Interviewer: The target is a putative NUDIX family hydrolase from Alphaproteobacteria.

Target sequence: MRLQGPNLRMKPEGDDRERLVCGDCGFVVYENPKVIVGAVCTWEDRYLLCRRAIEPRVGFWTMPVGYMELHETTEQGALREVWEEAGVRAEIDALLAIYSIPEISQVHMIYRARMLTPDFAAGPESLEVMLVPWEEIPWEDLAYPNVRWSLEYEREMRGQSGFAPRGRPL

Starting binder: MKDFDKKEQLFLLILPYVIAEPEDLTDERVENLREGFLKQYPDKSEEEFDELIEFAKTDEYEKYIKYINKQ

Co-folded model of the target and the binder:
Amino acid sequence: MRLQGPNLRMKPEGDDRERLVCGDCGFVVYENPKVIVGAVCTWEDRYLLCRRAIEPRVGFWTMPVGYMELHETTEQGALREVWEEAGVRAEIDALLAIYSIPEISQVHMIYRARMLTPDFAAGPESLEVMLVPWEEIPWEDLAYPNVRWSLEYEREMRGQSGFAPRGRPL
Amino acid sequence: MKDFDKKEQLFLLILPYVIAEPEDLTDERVENLREGFLKQYPDKSEEEFDELIEFAKTDEYEKYIKYINKQ
């Protein structure tokens, strides 16, 4: 007997939607939205940006972000990505934003964090890393719309605490 | 430039989360995108969605994204 693995798109018994199902053993794959974690990191009046080394959007700028991993909190995941992508040690002081993006079935949790030192170093997923003032942010070369939103929200909420996380504006 | 409204422009800006090139727009991915888009924007039609997908496959797409990010 040769097992094919989960390769059938069908509605399992008792379910209200199609799932990926193994035709050999009946195993059902339940897919969930992906969780992305990261942070807008600042040193004084400057913002930490990473230029992407990997697809999609190679060569475009973002704050450090990536998929949440098993067995970590969202804060631990955000700081892990900050370290991995930019070589930065930072402290989170707020949950800045939560973005629900149903078009791609993703949830992005973006923290506000302050860098402990201005030191940084590009990780393997970054072509380069920079600390830039607001006036030098490369707005037209940001990878995704939530990068712009997150930078703008940090600027607006700077010095404030206790606020509810910001959200997708449209 | 193309005359897309703000909701359509945002969708075009979201696509790069999941695609790097037109070949990444498989039938399965397009159907998932359609479901999410029309659920998010129930005032939009299937035809308007299809226009966005076809535009994303053109050479003008990257220039357009850059243009609207400048605004």

Designer: Every structure and binding change here is a computational prediction, not an observation.

Interviewer: Does the N69H variant show enhanced predicted affinity over the starting design?

Designer: No, diminished. In binder helix 4, N69 rests against target E140 and hydrogen bonds through its backbone to target R148. Histidine gives up both to contact target L142 and bond to its backbone, apparently a poor trade. We keep asparagine.

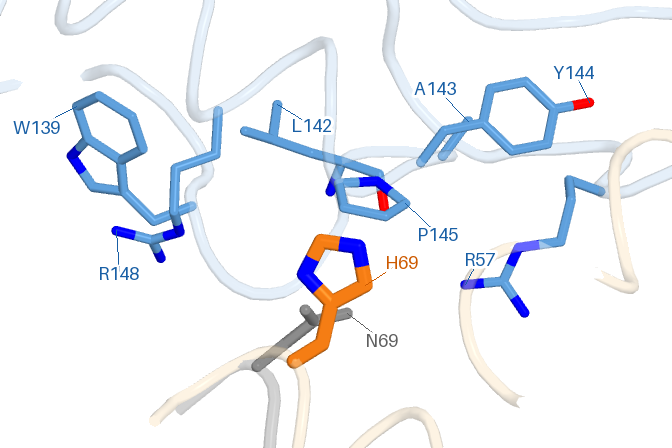
N69H near target L142 and R148, with the old side chain gray, the new one orange and target residues blue. Dashes in these pictures mark polar contacts in a single prediction; the text follows the consensus of the predictions, so the two can differ.

Interviewer: Is the P16L variant predicted to be worse at binding than the starting design?

Designer: No, it is better, and becomes the current lead. Both residues lie against target R57 and Y144 from helix 1, and the binder even loses contacts at I14 and A20. The contacts don't explain the gain, though leucine may fill the site better or suit the helix more than proline.

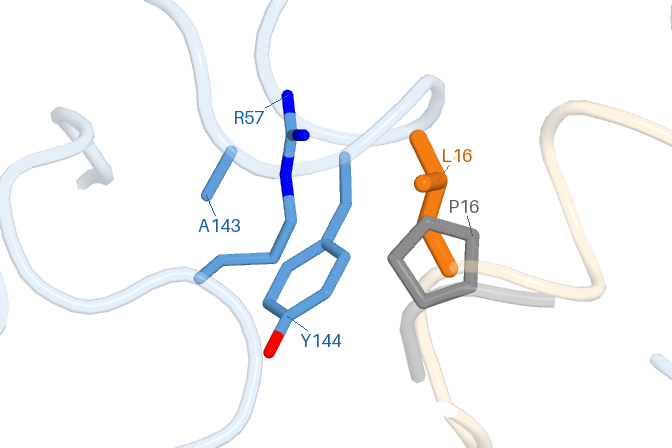
P16L with target R57, A143 and Y144.

Interviewer: If L33N were adopted, would it be worth keeping for binding purposes?

Designer: No, predicted binding declines sharply. L33, in helix 2, touches target E103. With asparagine there is no reliable placement of the binder, so its contacts are unknown. Losing a hydrophobic side chain may unsettle the helix, but that is conjecture.

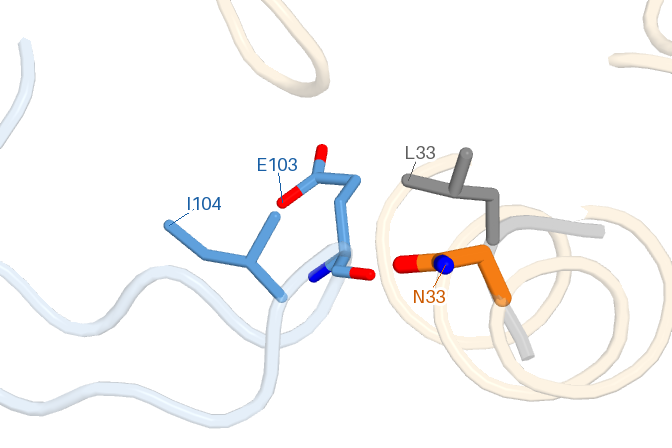
L33N, overlaid on the earlier design's pose, with target E103 and I104.

Interviewer: Which better describes the F37I variant in the predictions: a stronger binder than the current lead, or a weaker one?

Designer: A much weaker one. F37, also in helix 2, only grazes target E103. Isoleucine makes fuller contact, and binder Y41 gains a hydrogen bond to E103, while binder F11 loses touch with it. That hardly explains so large a drop. Perhaps the aromatic ring supports the binder's own fold.

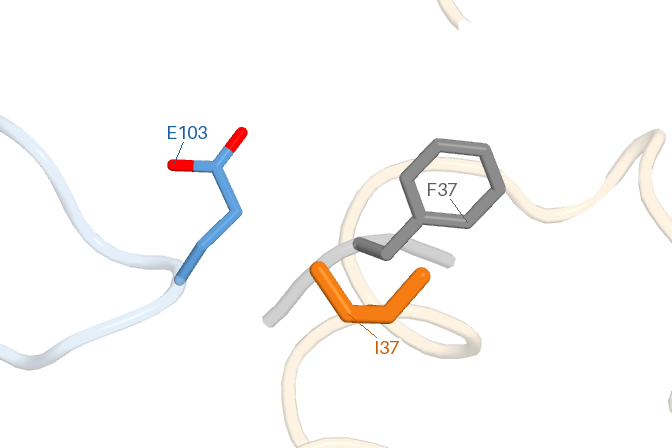
F37I beside target E103.

Interviewer: Does N69L enhance predicted affinity over the current lead?

Designer: No, it diminishes it. The backbone hydrogen bond to target R148 gives way to a faint contact, and binder Y17 separates from target P145. Gains at binder I14, A20 and Y41 evidently don't compensate. Leucine may be ill suited to these charged surroundings.

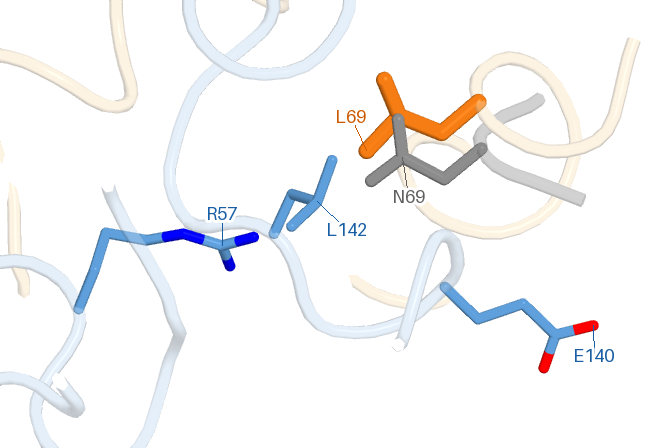
N69L with target R57, E140 and L142.

Interviewer: Is the L16Y variant worse at binding, by prediction?

Designer: Yes, far worse. Tyrosine adds hydrogen bonding to target R57 but loses leucine's contact with target Y144. Next door, binder Y17 comes away from target I101 and I104. I infer that the ring is too bulky here and disturbs hydrophobic contacts worth more than the new bonds.

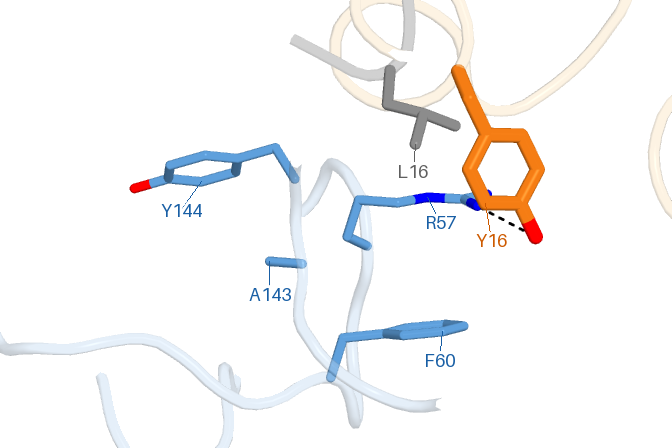
L16Y among target R57, F60, A143 and Y144.

Interviewer: Would L10D and L16A together be worth adopting?

Designer: No, computed binding falls steeply. L10, in helix 1, sits against target W149 and L170, whereas aspartate leaves both and merely brushes target P145. Alanine at 16 keeps target R57 but no longer reaches Y144. A charge facing a hydrophobic patch and a shortened side chain could each hurt, and this variant can't separate them.

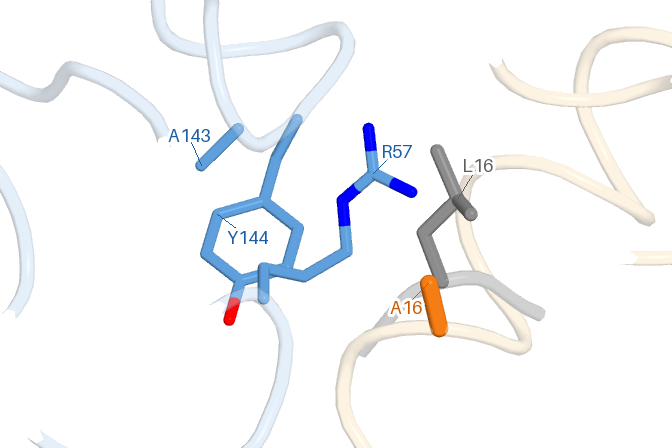
L16A with target R57, A143 and Y144.

Interviewer: With L16T and K66R, is the predicted binder stronger or weaker?

Designer: Stronger, and both substitutions enter the current lead. Threonine keeps the contact with target R57 and exchanges the one with Y144 for a hydrogen bond to the backbone of target A143. In helix 4, K66 has no consistent partner in the previous lead, while arginine touches target F60 and forms a salt bridge with target D141. A compact hydrogen-bonding group and a far-reaching positive charge both seem suitable, but neither can take the credit alone.

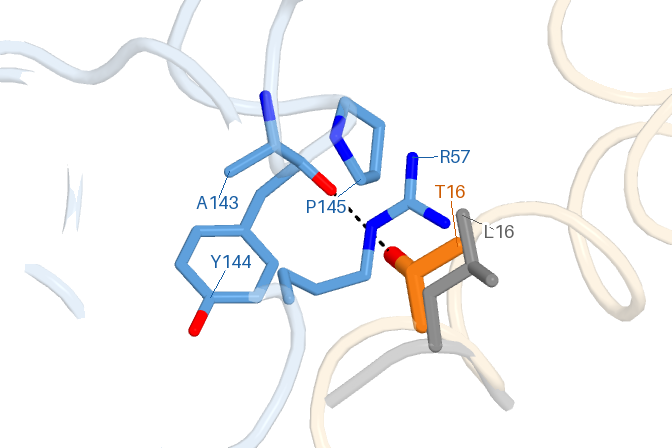
L16T with target R57, A143, Y144 and P145.

Interviewer: Does the I19Q variant show enhanced modelled affinity?

Designer: No, diminished. This binder loop position only skims target P56, and glutamine adds just a glancing contact with target R57. Elsewhere, binder Y17 regains target I101 and binder E62 loses target F60. These shifts offer no clear explanation.

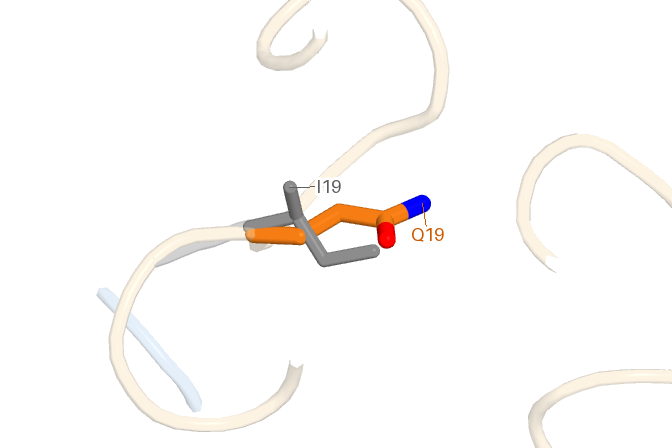
I19Q, with no target residue close enough to be drawn.

Interviewer: Is N69Q expected to bind worse than the current lead?

Designer: Yes, it is worse. Glutamine keeps the backbone bond to target R148 and adds hydrogen bonds to the backbones of target W139 and L142, but leaves target E140. So losing the R148 bond can't account for every decline at this position. Histidine, leucine and glutamine are all bulkier than asparagine, which suggests that a compact residue fits best.

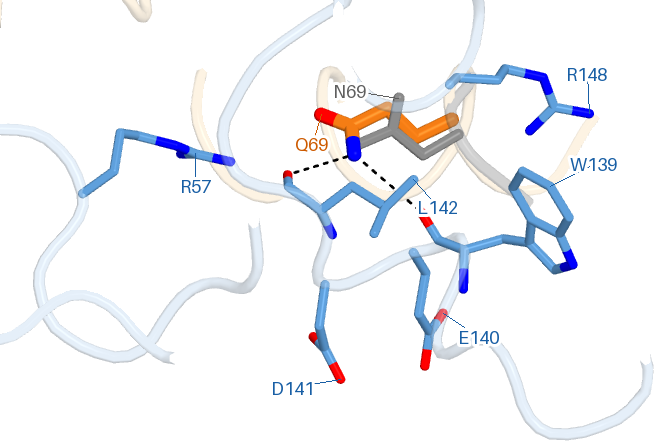
N69Q with target W139, E140, L142 and R148.

Interviewer: If Y17M were adopted, would it be worth keeping?

Designer: Not especially; predicted binding barely changes, so tyrosine stays. From helix 1, Y17 nestles among target I104, H108, Y144, P145 and N146, hydrogen bonding to the side chain and backbone of N146. Methionine loses those bonds and H108, keeps the other contacts and adds target I101. Filling this largely hydrophobic site seems to matter more than the bonds.

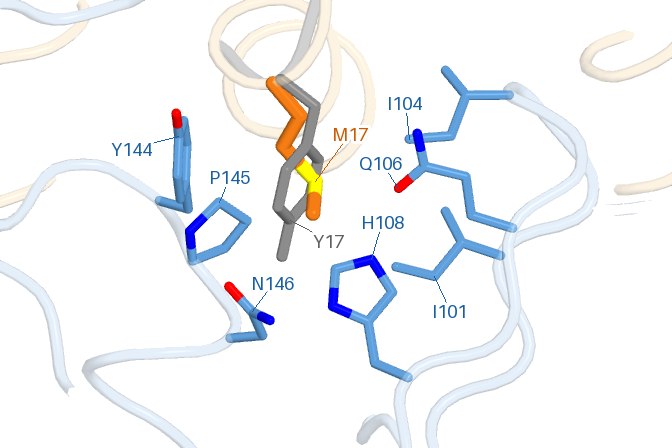
Y17M among target I101, I104, H108, Y144, P145 and N146.

Interviewer: Which describes I65G: a stronger predicted binder, or a weaker one?

Designer: A far weaker one. I65, in helix 4, has only a marginal contact with target R57, and glycine has no lasting contact at all. However, the salt bridge from binder E62 to R57 also disappears. Glycine favors helices poorly and leaves a gap, so it may loosen the helix that presents E62.

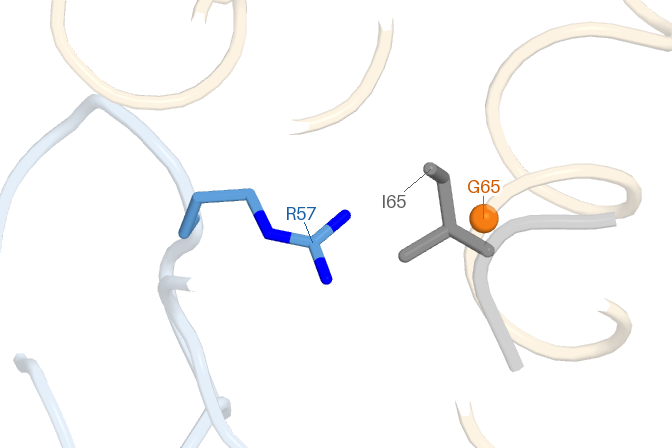
I65G near target R57.

Interviewer: Does combining G36D and E62A enhance computed affinity?

Designer: No, it is greatly diminished. Alanine at 62 removes the salt bridge to target R57 and the contact with target F60. In helix 2, aspartate at 36 stays at the fringe of target P102 and E103, as glycine does, but brings a negative charge near that glutamate. The lost bridge, charge repulsion or both could be responsible.

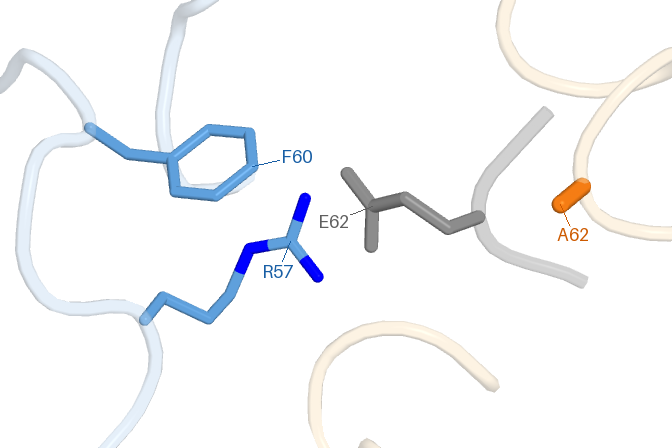
E62A with target R57 and F60.

Interviewer: Is the L10V variant predicted to be worse at binding?

Designer: No, it is better, and becomes the current lead. Valine keeps leucine's contacts with target W149 and L170. Binder T16 now meets target Y144, Y17 meets target I101 and L33 meets target E103, although I14 loses some contacts and Y41 its bond to E103. A smaller side chain that is still hydrophobic may let helix 1 settle more favorably.

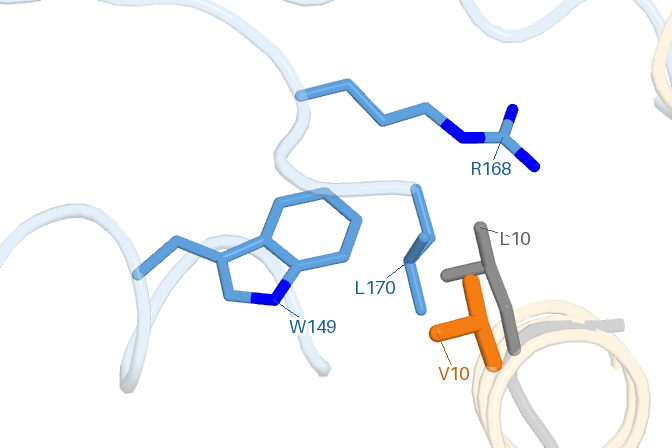
L10V with target W149, R168 and L170.

Interviewer: Would E28P be worth keeping for binding purposes?

Designer: No, modelled binding declines heavily. E28, in helix 2, forms a salt bridge with target R9, which proline cannot do. Proline may also distort the helix. The changes spread: binder V10, T16 and Y17 lose target W149, Y144 and I101 respectively, and binder E21 comes close to the like-charged target E55.

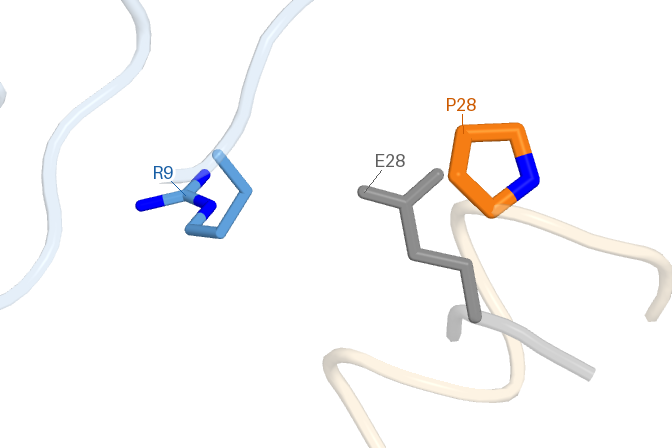
E28P near target R9.

Interviewer: Is L13R a stronger binder than the current lead in the predictions, or a weaker one?

Designer: Much weaker. Both side chains lie against target P145 from helix 1, and the only other change is an added contact between binder I14 and target E103, so the contacts leave the drop unexplained. Holding a charge against a nonpolar proline ring may be costly.

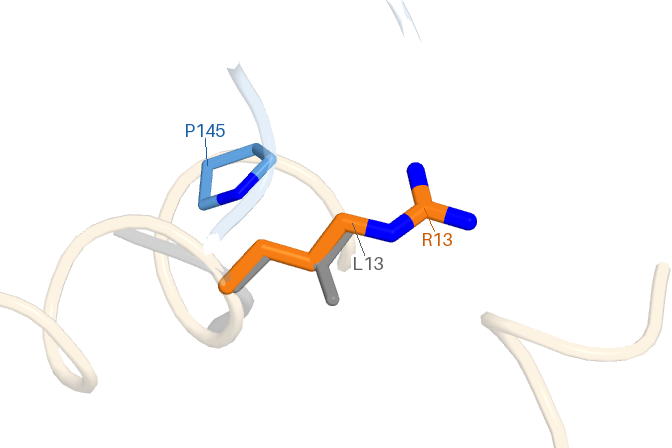
L13R beside target P145.

Interviewer: Which design is best overall?

Designer: The one carrying L10V, P16T and K66R relative to the start. It is predicted to bind far better than the starting design, with a confidently modelled interface.

Final binder: MKDFDKKEQVFLLILTYVIAEPEDLTDERVENLREGFLKQYPDKSEEEFDELIEFAKTDEYEKYIRYINKQ

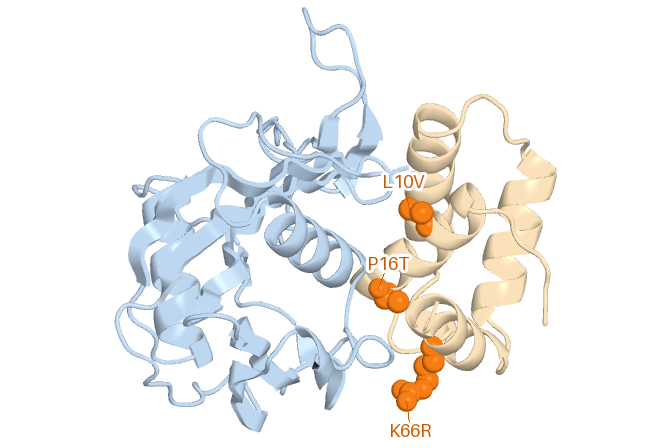
The final complex, with the target pale blue, the binder pale orange and side chains that differ from the start as orange spheres.

Interviewer: What does this target want from a binder?

Designer: The predictions favor a largely hydrophobic face on helix 1: a compact nonpolar residue at 10 against target W149 and L170, leucine at 13 against target P145, and tyrosine or methionine at 17 in the site around target I101, I104 and Y144. Position 16 seems to suit a moderately sized residue beside target R57, such as leucine or, tried only alongside K66R, threonine.

Around that face, they favor complementary charges: binder E28 for target R9, binder E62 for target R57, and binder R66 for target E140 and D141, though the substitutions at 62 and 66 are never tested alone. Asparagine is preferred at 69.

They argue against charges on the hydrophobic face, a bulky ring at 16, larger residues at 69, proline at 28 and glycine at 65. They also favor keeping binder I19, L33, F37 and I65, despite their limited contact with the target. Extra hydrogen bonds alone are no assurance of better predicted binding.